# Mutating a minibinder against an AbiEi antitoxin

The target was a bacterial transcriptional regulator, the AbiEi antitoxin of a type IV toxin–antitoxin system.

Target sequence: MDIMNSILRSKQTVFTFKEVNLLTDGQTSPALMYRRISYYIKKGALISLRRGVYAKDKNYDKFELGNKIFIPSYISFETVLAKAGVVFQFYGQIFIATYLTREIKIGDQLYSYKKIKNQVLERTDHPTGIEHRGTYSIATPERAFLDVVYLSKDYHFDNLSALNWEKVFEILPIYENKQMEERVKKYYEYYRENR

Starting binder sequence: MSFAEFFTYVFKVLLSMIFFLLYYDDDDDDEDEEDLVLMLRSQLIEEMESSELVKNNPEKYKMMRELANDLEFMREFFKFGKENPELLQ

Here is the predicted structure of the unmutated complex.
């Protein structure tokens, strides 16, 4: 029962198998840990969301789940931009940047993963615009804007005034992409002309 | 730790993860083999971020990251583990 007390006290709502094992000091064998987890799932004390990913209960944080299916990853694109008021369209899926492009459905939630090159995805020696909000990683609106421009040559944004353009240009060099830089400059000139 | 000992550690970790992925009894899992390979990769990344042997050793961290990013290697190692279940103990 010490494992369940640790899970219930944690601020996390979604756990990988490794994270559950670390709550027991990491000395429990995988076979024994698997049997313990299966026991808690059968008792309804823990929910299996997919193989190797578990939740405290049905009210788990869907951003945490999205962050743990493919690693590394961060919430980005239209999920961030819509909340920030940069785009006005509402999407039912959660958009995530990671190392591959894939769609996954867990329960009624669709997750849309979009590939970002590893040297951009995992950059650590420069301001990246990726934040840790306690239990998951998420792009700032400026990073999410740049991620969209990186993957799309012709995208319409509804409200460029919602972006901090100093942060946009601070982050932009990590993409090392001159054609992208020209597209970002065009969006910036449009913003300035239509303030 | 020598590089031979390091690679032995990495291979044992991967085989243990493959055993878990193949023999986890979740009846709702209808995942194809590529999904299991990607989950193996995710578990390897998680291990390298938490392992005291790796996380603060830049040379070994880089090597383990390069293995995880080599999806062809990950596919072939997964197939190897699947075809050699006696190694999984």
């Amino acid at each position: 029962m010490d494992i369940m007390n640790s899970i219930l006290r944690s601020k996390q709502t979604v756990f990988t198998f490794k994270e559950v094992n670390l709550l027991t000091d990491g000395q429990t064998s995988p076979a024994l840990m698997y049997r313990r987890i299966s026991y808690y799932i059968k008792k309804g004390a823990l929910i299996s969301l997919r193989r190797g990913v578990y939740a405290k209960d049905k009210n788990y944080d869907k951003f945490e789940l999205g962050n743990k299916i493919f690693i590394p990853s961060y919430i980005s694109f239209e999920t961030v931009l819509a909340k920030a008021g940069v785009v006005f369209q509402f999407y039912g899926q959660i958009f995530i940047a990671t190392y591959l492009t894939r769609e996954i459905k867990i329960g009624d939630q669709l997750y849309s993963y979009k590939k970002i090159k590893n040297q951009v995805l995992e950059r650590t020696d420069h301001p990246t615009g990726i934040e840790h909000r306690g239990t998951y990683s998420i792009a700032t609106p400026e990073r999410a804007f740049l991620d969209v421009v990186y993957l799309s040559k012709d995208y319409h944004f509804d409200n460029l005034s919602a972006l901090n353009w100093e942060k946009v240009f601070e982050i932009l060099p990590i993409y090392e992409n001159k054609q992208m830089e020209e597209r970002v400059k065009k969006y910036y000139e449009y913003y300035r002309e239509n303030r | 730790m020598s590089f031979a000992e390091f690679f032995t550690y990495v291979f044992k970790v991967l085989l243990s993860m493959i055993f878990f992925l193949l023999y986890y009894d979740d009846d709702d899992d209808d995942e194809d083999e590529e999904d299991l390979v990607l989950m193996l990769r995710s578990q390897l990344i998680e291990e390298m971020e938490s392992s005291e042997l790796v996380k603060n050793n830049p040379e070994k961290y880089k090597m383990m990251r390069e293995l995880a990013n080599d999806l062809e290697f990950m596919r072939e190692f997964f197939k190897f583990g699947k075809e050699n279940p006696e190694l999984l103990q």

All structures and changes in binding were computational predictions, unconfirmed by measurement.

## 1. E34→D

Binder E34, in helix 2, grazed target R102. With E34→D, the binder was predicted to bind less tightly than the reference, the best design so far. No reliable pose emerged, leaving the cost of the shorter acid unexplained.

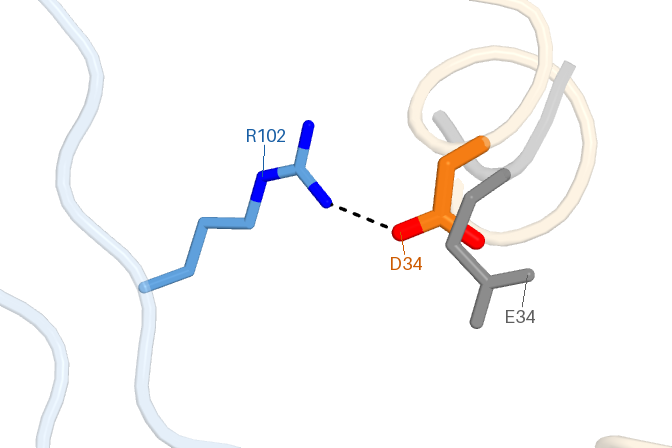
E34→D beside target R102, with the old side chain gray, the new one orange and target residues blue. Throughout, dashed lines are the polar contacts of just the one model drawn; only those that persist from model to model count as bonds in the text.

## 2. M39→E and N69→H

Binder M39 (helix 2) packed against target R50 and R51, while binder N69 (helix 3) brushed target N118 and E122. For this pair, predicted binding was lower. The pose was uncertain, and neither mutation could be blamed individually.

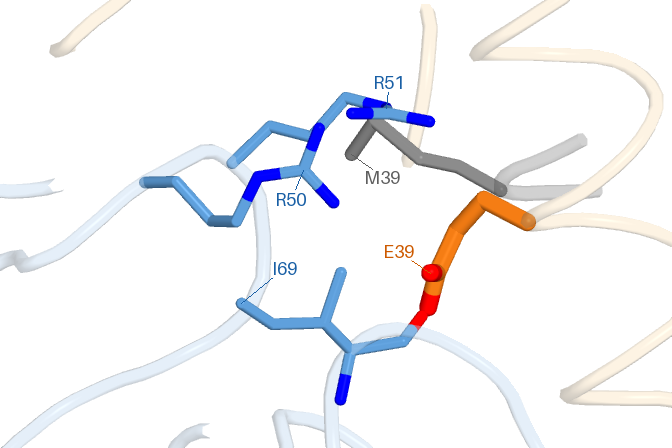
M39→E with target R50, R51 and I69.

## 3. D35→E and E46→R

In helix 2, binder D35 formed a salt bridge with target R102. Binder E46 hydrogen-bonded to target T16 and packed against T16, K18 and I71, near the like-charged E19. The two mutations modified the binder together, and its predicted affinity fell. No dependable pose resulted. Arginine might have suited target E19 but repelled K18, though the mutations' effects were inseparable.

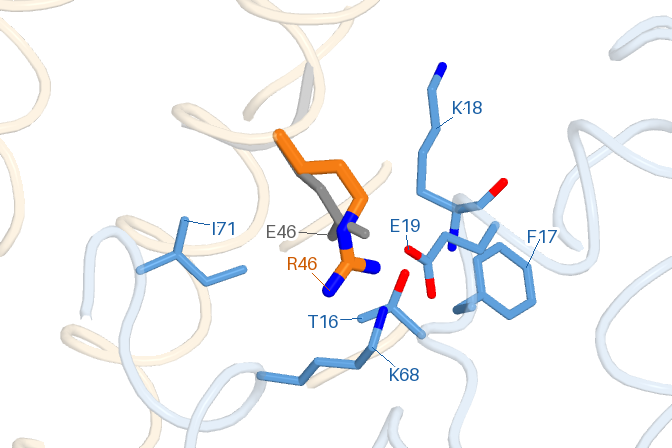
E46→R, overlaid on the earlier design's pose, near target T16, K18, E19 and I71.

## 4. M39→P

Binder M39 lay against target R50 and R51. With M39→P, the modelled binder appeared to bind less tightly. Its placement was unresolved. Proline lacks methionine's reach and a backbone NH, so it may have both removed packing and distorted helix 2.

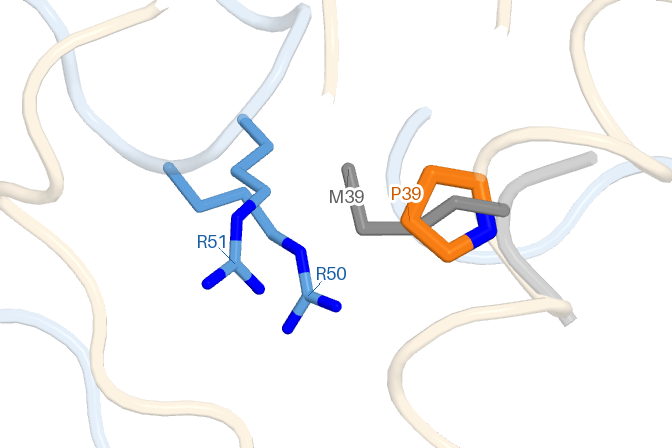
M39→P beside target R50 and R51.

## 5. F20→G and Y23→R

In helix 1, binder F20 packed against target F17, Y34 and G52, and binder Y23 skimmed target Y34. For these mutations, computed binding was lower. The model settled on no clear pose. Losing the buried phenyl ring was a plausible cause, but F20→G was never tested alone.

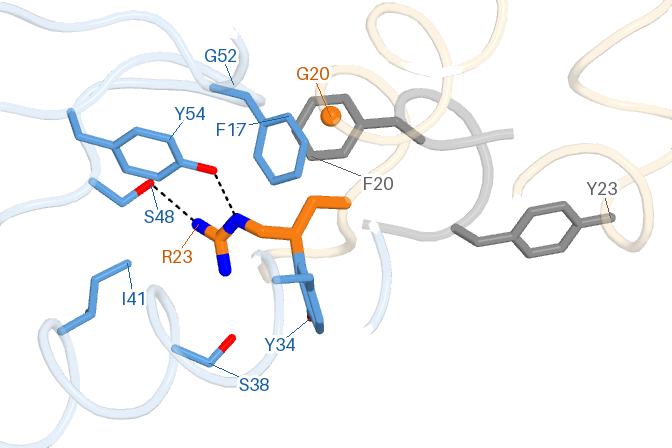
F20→G and Y23→R near target F17, Y34, G52 and Y54.

## 6. Y24→R

Binder loop residue Y24 rested on target Y34 and Y54. After Y24→R, predicted affinity held roughly steady, and the reference was retained. R24 made a backbone hydrogen bond with target Y34 and packed against the like-charged R51. Binder F19 gained packing on target P30 and A31, and binder F20 on target I37. These gains may have offset the lost ring and the repulsion.

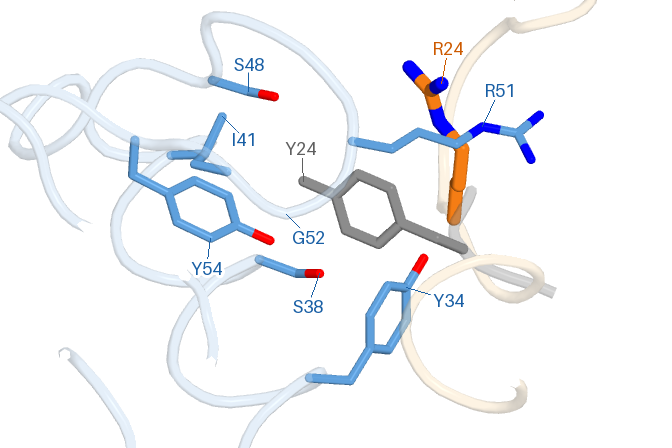
Y24→R among target Y34, R51 and Y54.

## 7. Y24→D

The reference still had Y24 against target Y34 and Y54. With Y24→D, the binder was predicted to bind about as tightly, and the reference stayed. An unreliable pose made this weak evidence, but similar outcomes with opposite charges suggested a tolerant position.

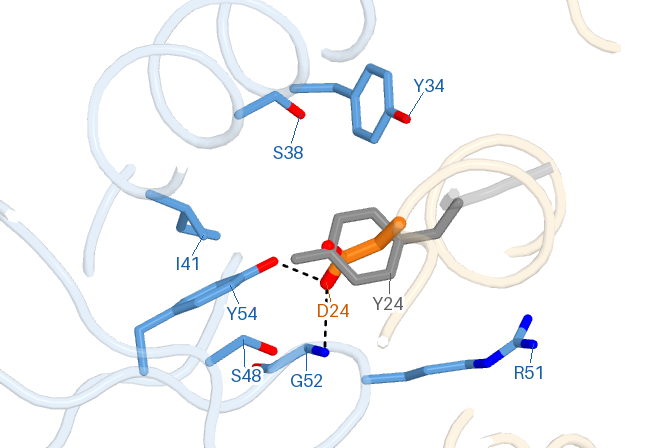
Y24→D among target Y34, R51 and Y54.

## 8. R65→L

Binder R65, in helix 3, packed against target E122 and formed a salt bridge with it. For R65→L, expected binding was lower. No trustworthy pose was obtained, but leucine cannot pair with a carboxylate, so the lost bridge was a likely cause.

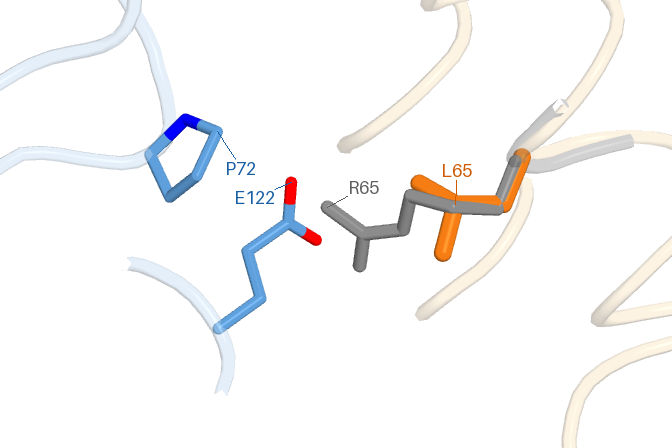
R65→L near target P72 and E122.

## 9. E31→Y

Binder loop residue E31 made only glancing contact with target R51. Through E31→Y, predicted affinity rose sharply, and this variant became the reference. Y31 packed against R51 and hydrogen-bonded to its backbone, while binder L38 gained packing on target R102. Tyrosine offers both a broad surface and a hydroxyl, which probably engaged R51 better than a loosely placed negative charge.

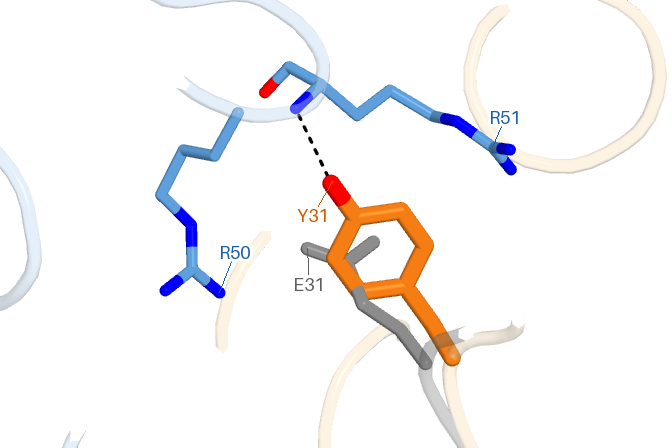
E31→Y beside target R50 and R51.

## 10. F3→L

Binder F3, in helix 1, had no persistent contact with the target. With F3→L, the modelled binder appeared to bind about as tightly, and the mutation was not kept. L3 also stayed clear of the target, consistent with a conservative swap outside the interface.

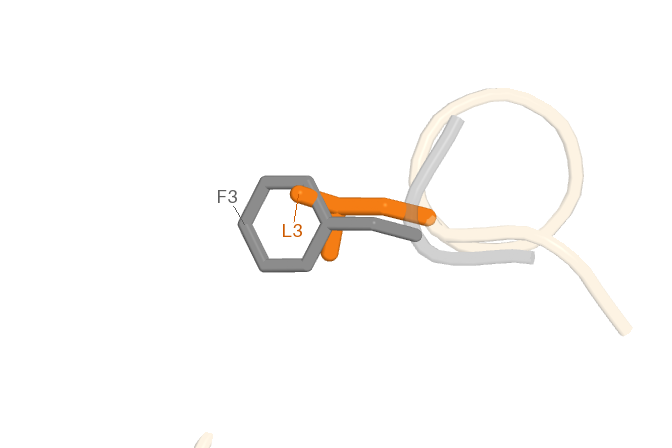
F3→L, with no target residue near enough to draw.

## 11. D26→N

Binder loop residue D26 packed against target I41. For D26→N, predicted binding was lower. N26 only brushed target S48. Binder Y24 gained packing on target Y54, but binder D27 lost its hydrogen bond to the backbone of target R51. Since asparagine nearly matches aspartate in size, the charge may have helped position this loop.

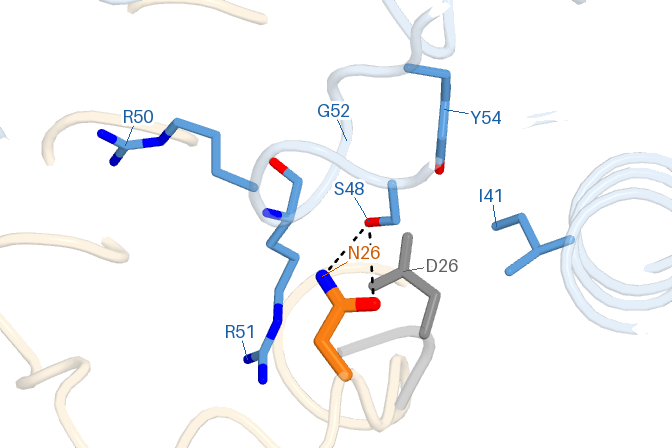
D26→N near target I41, S48 and R51.

## 12. E46→T

Binder E46 hydrogen-bonded to target T16 and lay against T16, K18 and I71. After E46→T, computed affinity fell steeply. The complex could not be modelled reliably. Short, neutral threonine probably could not replace glutamate's reach toward T16 or its attraction to K18, even though it removed the repulsion from target E19.

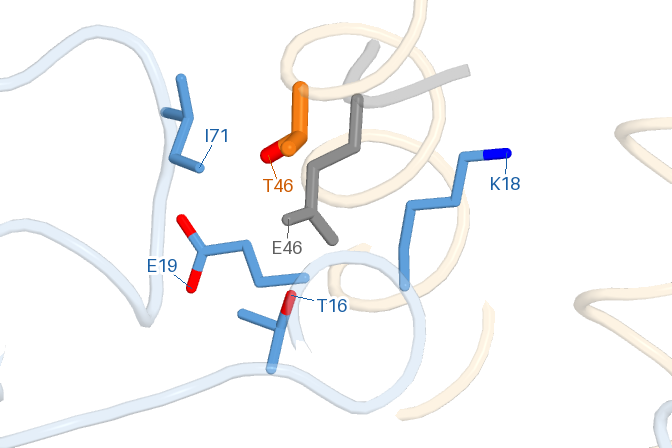
E46→T with target T16, K18, E19 and I71.

## 13. D26→Y

Binder D26 sat against target I41. With D26→Y, the binder was expected to bind less tightly. Y26 merely grazed target S48, although binder L36 gained packing on target R51. The ring did not take over the I41 contact, suggesting that bulk was no substitute for aspartate.

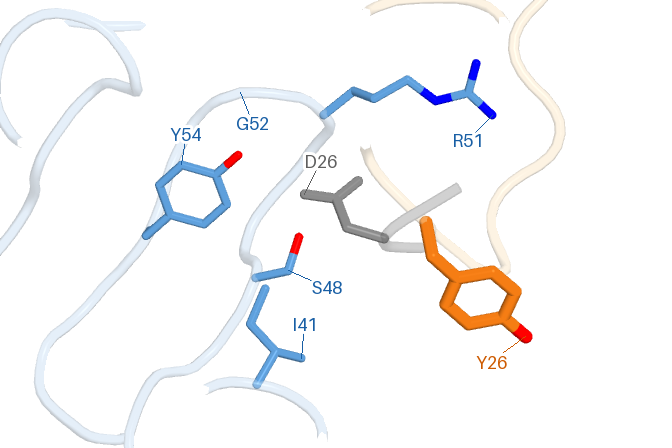
D26→Y near target I41, S48 and R51.

## 14. S42→E

Binder S42, in helix 2, hydrogen-bonded to the backbone of target I69. For S42→E, modelled binding was lower. E42 packed against target I69, F70 and Y99 and hydrogen-bonded to Y99 and the I71 backbone. However, binder D27 lost its bond to target R51, and binder E46 its packing on target I71. Burying a charge in this largely nonpolar patch may have cost more than the new contacts returned.

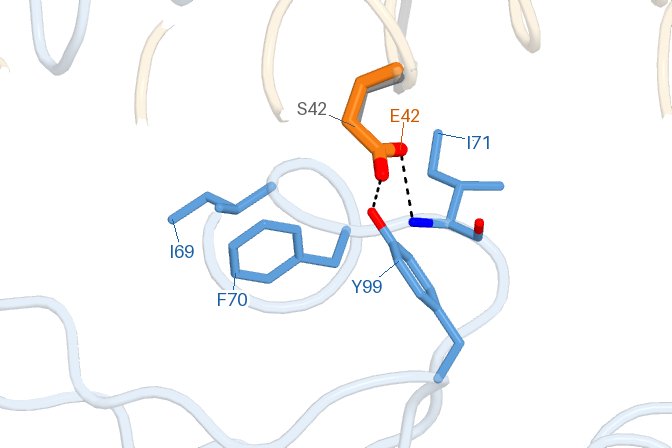
S42→E among target I69, F70, I71 and Y99.

## 15. S42→A and E46→P

Binder S42 bonded to the backbone of target I69, and binder E46 engaged target T16, K18 and I71. With both replaced, predicted affinity dropped sharply. No credible pose remained. Both side chains lost their hydrogen-bonding groups, and proline may have disrupted helix 2, but the share of each mutation was unknown.

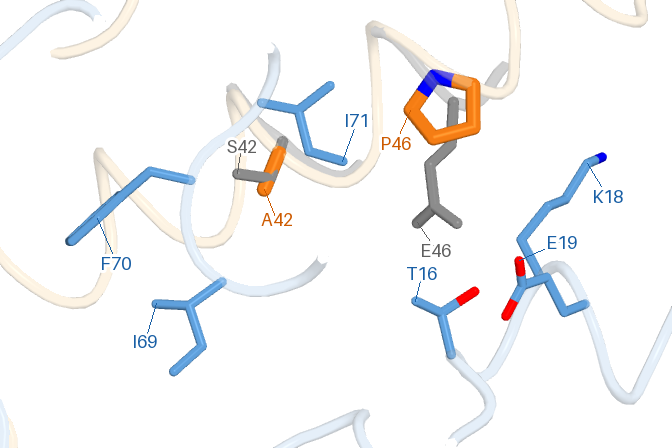
S42→A and E46→P, overlaid on the earlier design's pose, near target T16, K18, I69 and I71.

## 16. D26→G

Binder D26 contacted target I41. With D26→G, the binder was predicted to bind less tightly. G26 made no lasting contact, and target R51 lost its hydrogen bond from binder D27 and its packing with binder L21 and M39. Glycine may have loosened the loop. Like asparagine and tyrosine, it also gave up both the charge and the I41 contact.

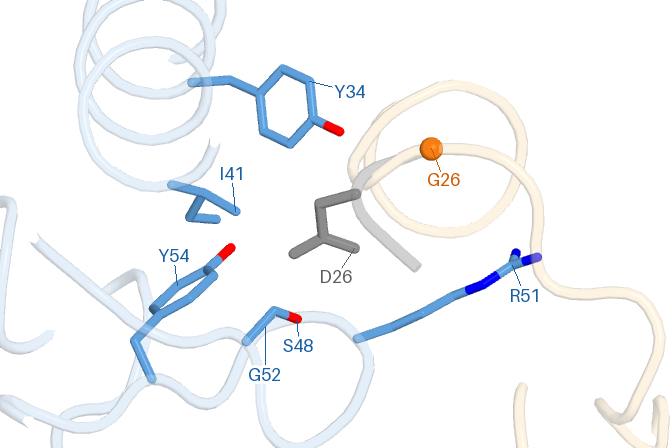
D26→G near target I41, S48 and R51.

## 17. S42→T and E49→R

In helix 2, binder S42 hydrogen-bonded to the backbone of target I69, while binder E49 had no stable target contact. For this pair, predicted binding was higher, and the variant became the reference. T42 kept the hydrogen bond and packed against target I71, which binder E46 no longer did. R49 lightly touched target I71 and P72. Threonine's extra methyl group plausibly suited this nonpolar patch, but neither mutation was tested alone.

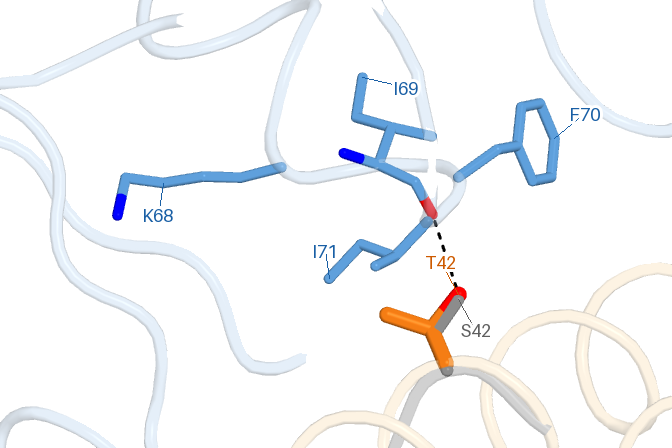
S42→T with target K68, I69, F70 and I71.

## The best design

The best design carried E31→Y, S42→T and E49→R. It had a confidently modelled interface and was predicted to bind far more tightly than the starting binder.

Final binder sequence: MSFAEFFTYVFKVLLSMIFFLLYYDDDDDDYDEEDLVLMLRTQLIEEMRSSELVKNNPEKYKMMRELANDLEFMREFFKFGKENPELLQ

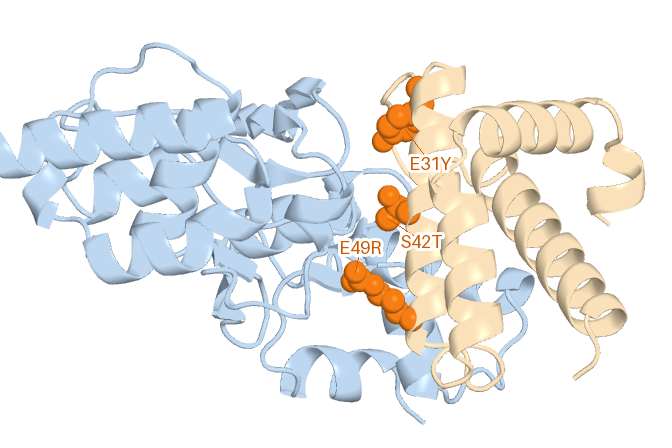
The final complex, with the target pale blue, the binder pale orange and side chains differing from the start as orange spheres.

## What this target wants from a binder

The predictions favored surrounding target R51 with packing and backbone hydrogen bonds, supplied by binder F20, L21, Y24, D27, Y31 and M39. Tyrosine at binder position 31 gave the clearest gain. Aspartate at 26, against target I41, outperformed every replacement tried, whereas position 24 appeared tolerant. Binder F20 also provided an aromatic ring against target F17 and Y34.

Along helix 2, the predictions favored glutamate at 46, facing target T16 and K18, and a small hydroxyl-bearing residue at 42, facing the backbone of target I69. Threonine there improved predicted binding in combination with R49. In the final model, binder L38, R41 and I45 covered the target patch of F70, I71, Y99 and L100, while binder D35 and E47 paired with target R102 and K18. Most of these supporting positions were not varied.

The predictions argued against proline in helix 2, a shorter acid at binder position 34, glutamate at 42 and threonine at 46. They also disfavored leucine in place of binder R65, although its salt bridge was not evident in the final model.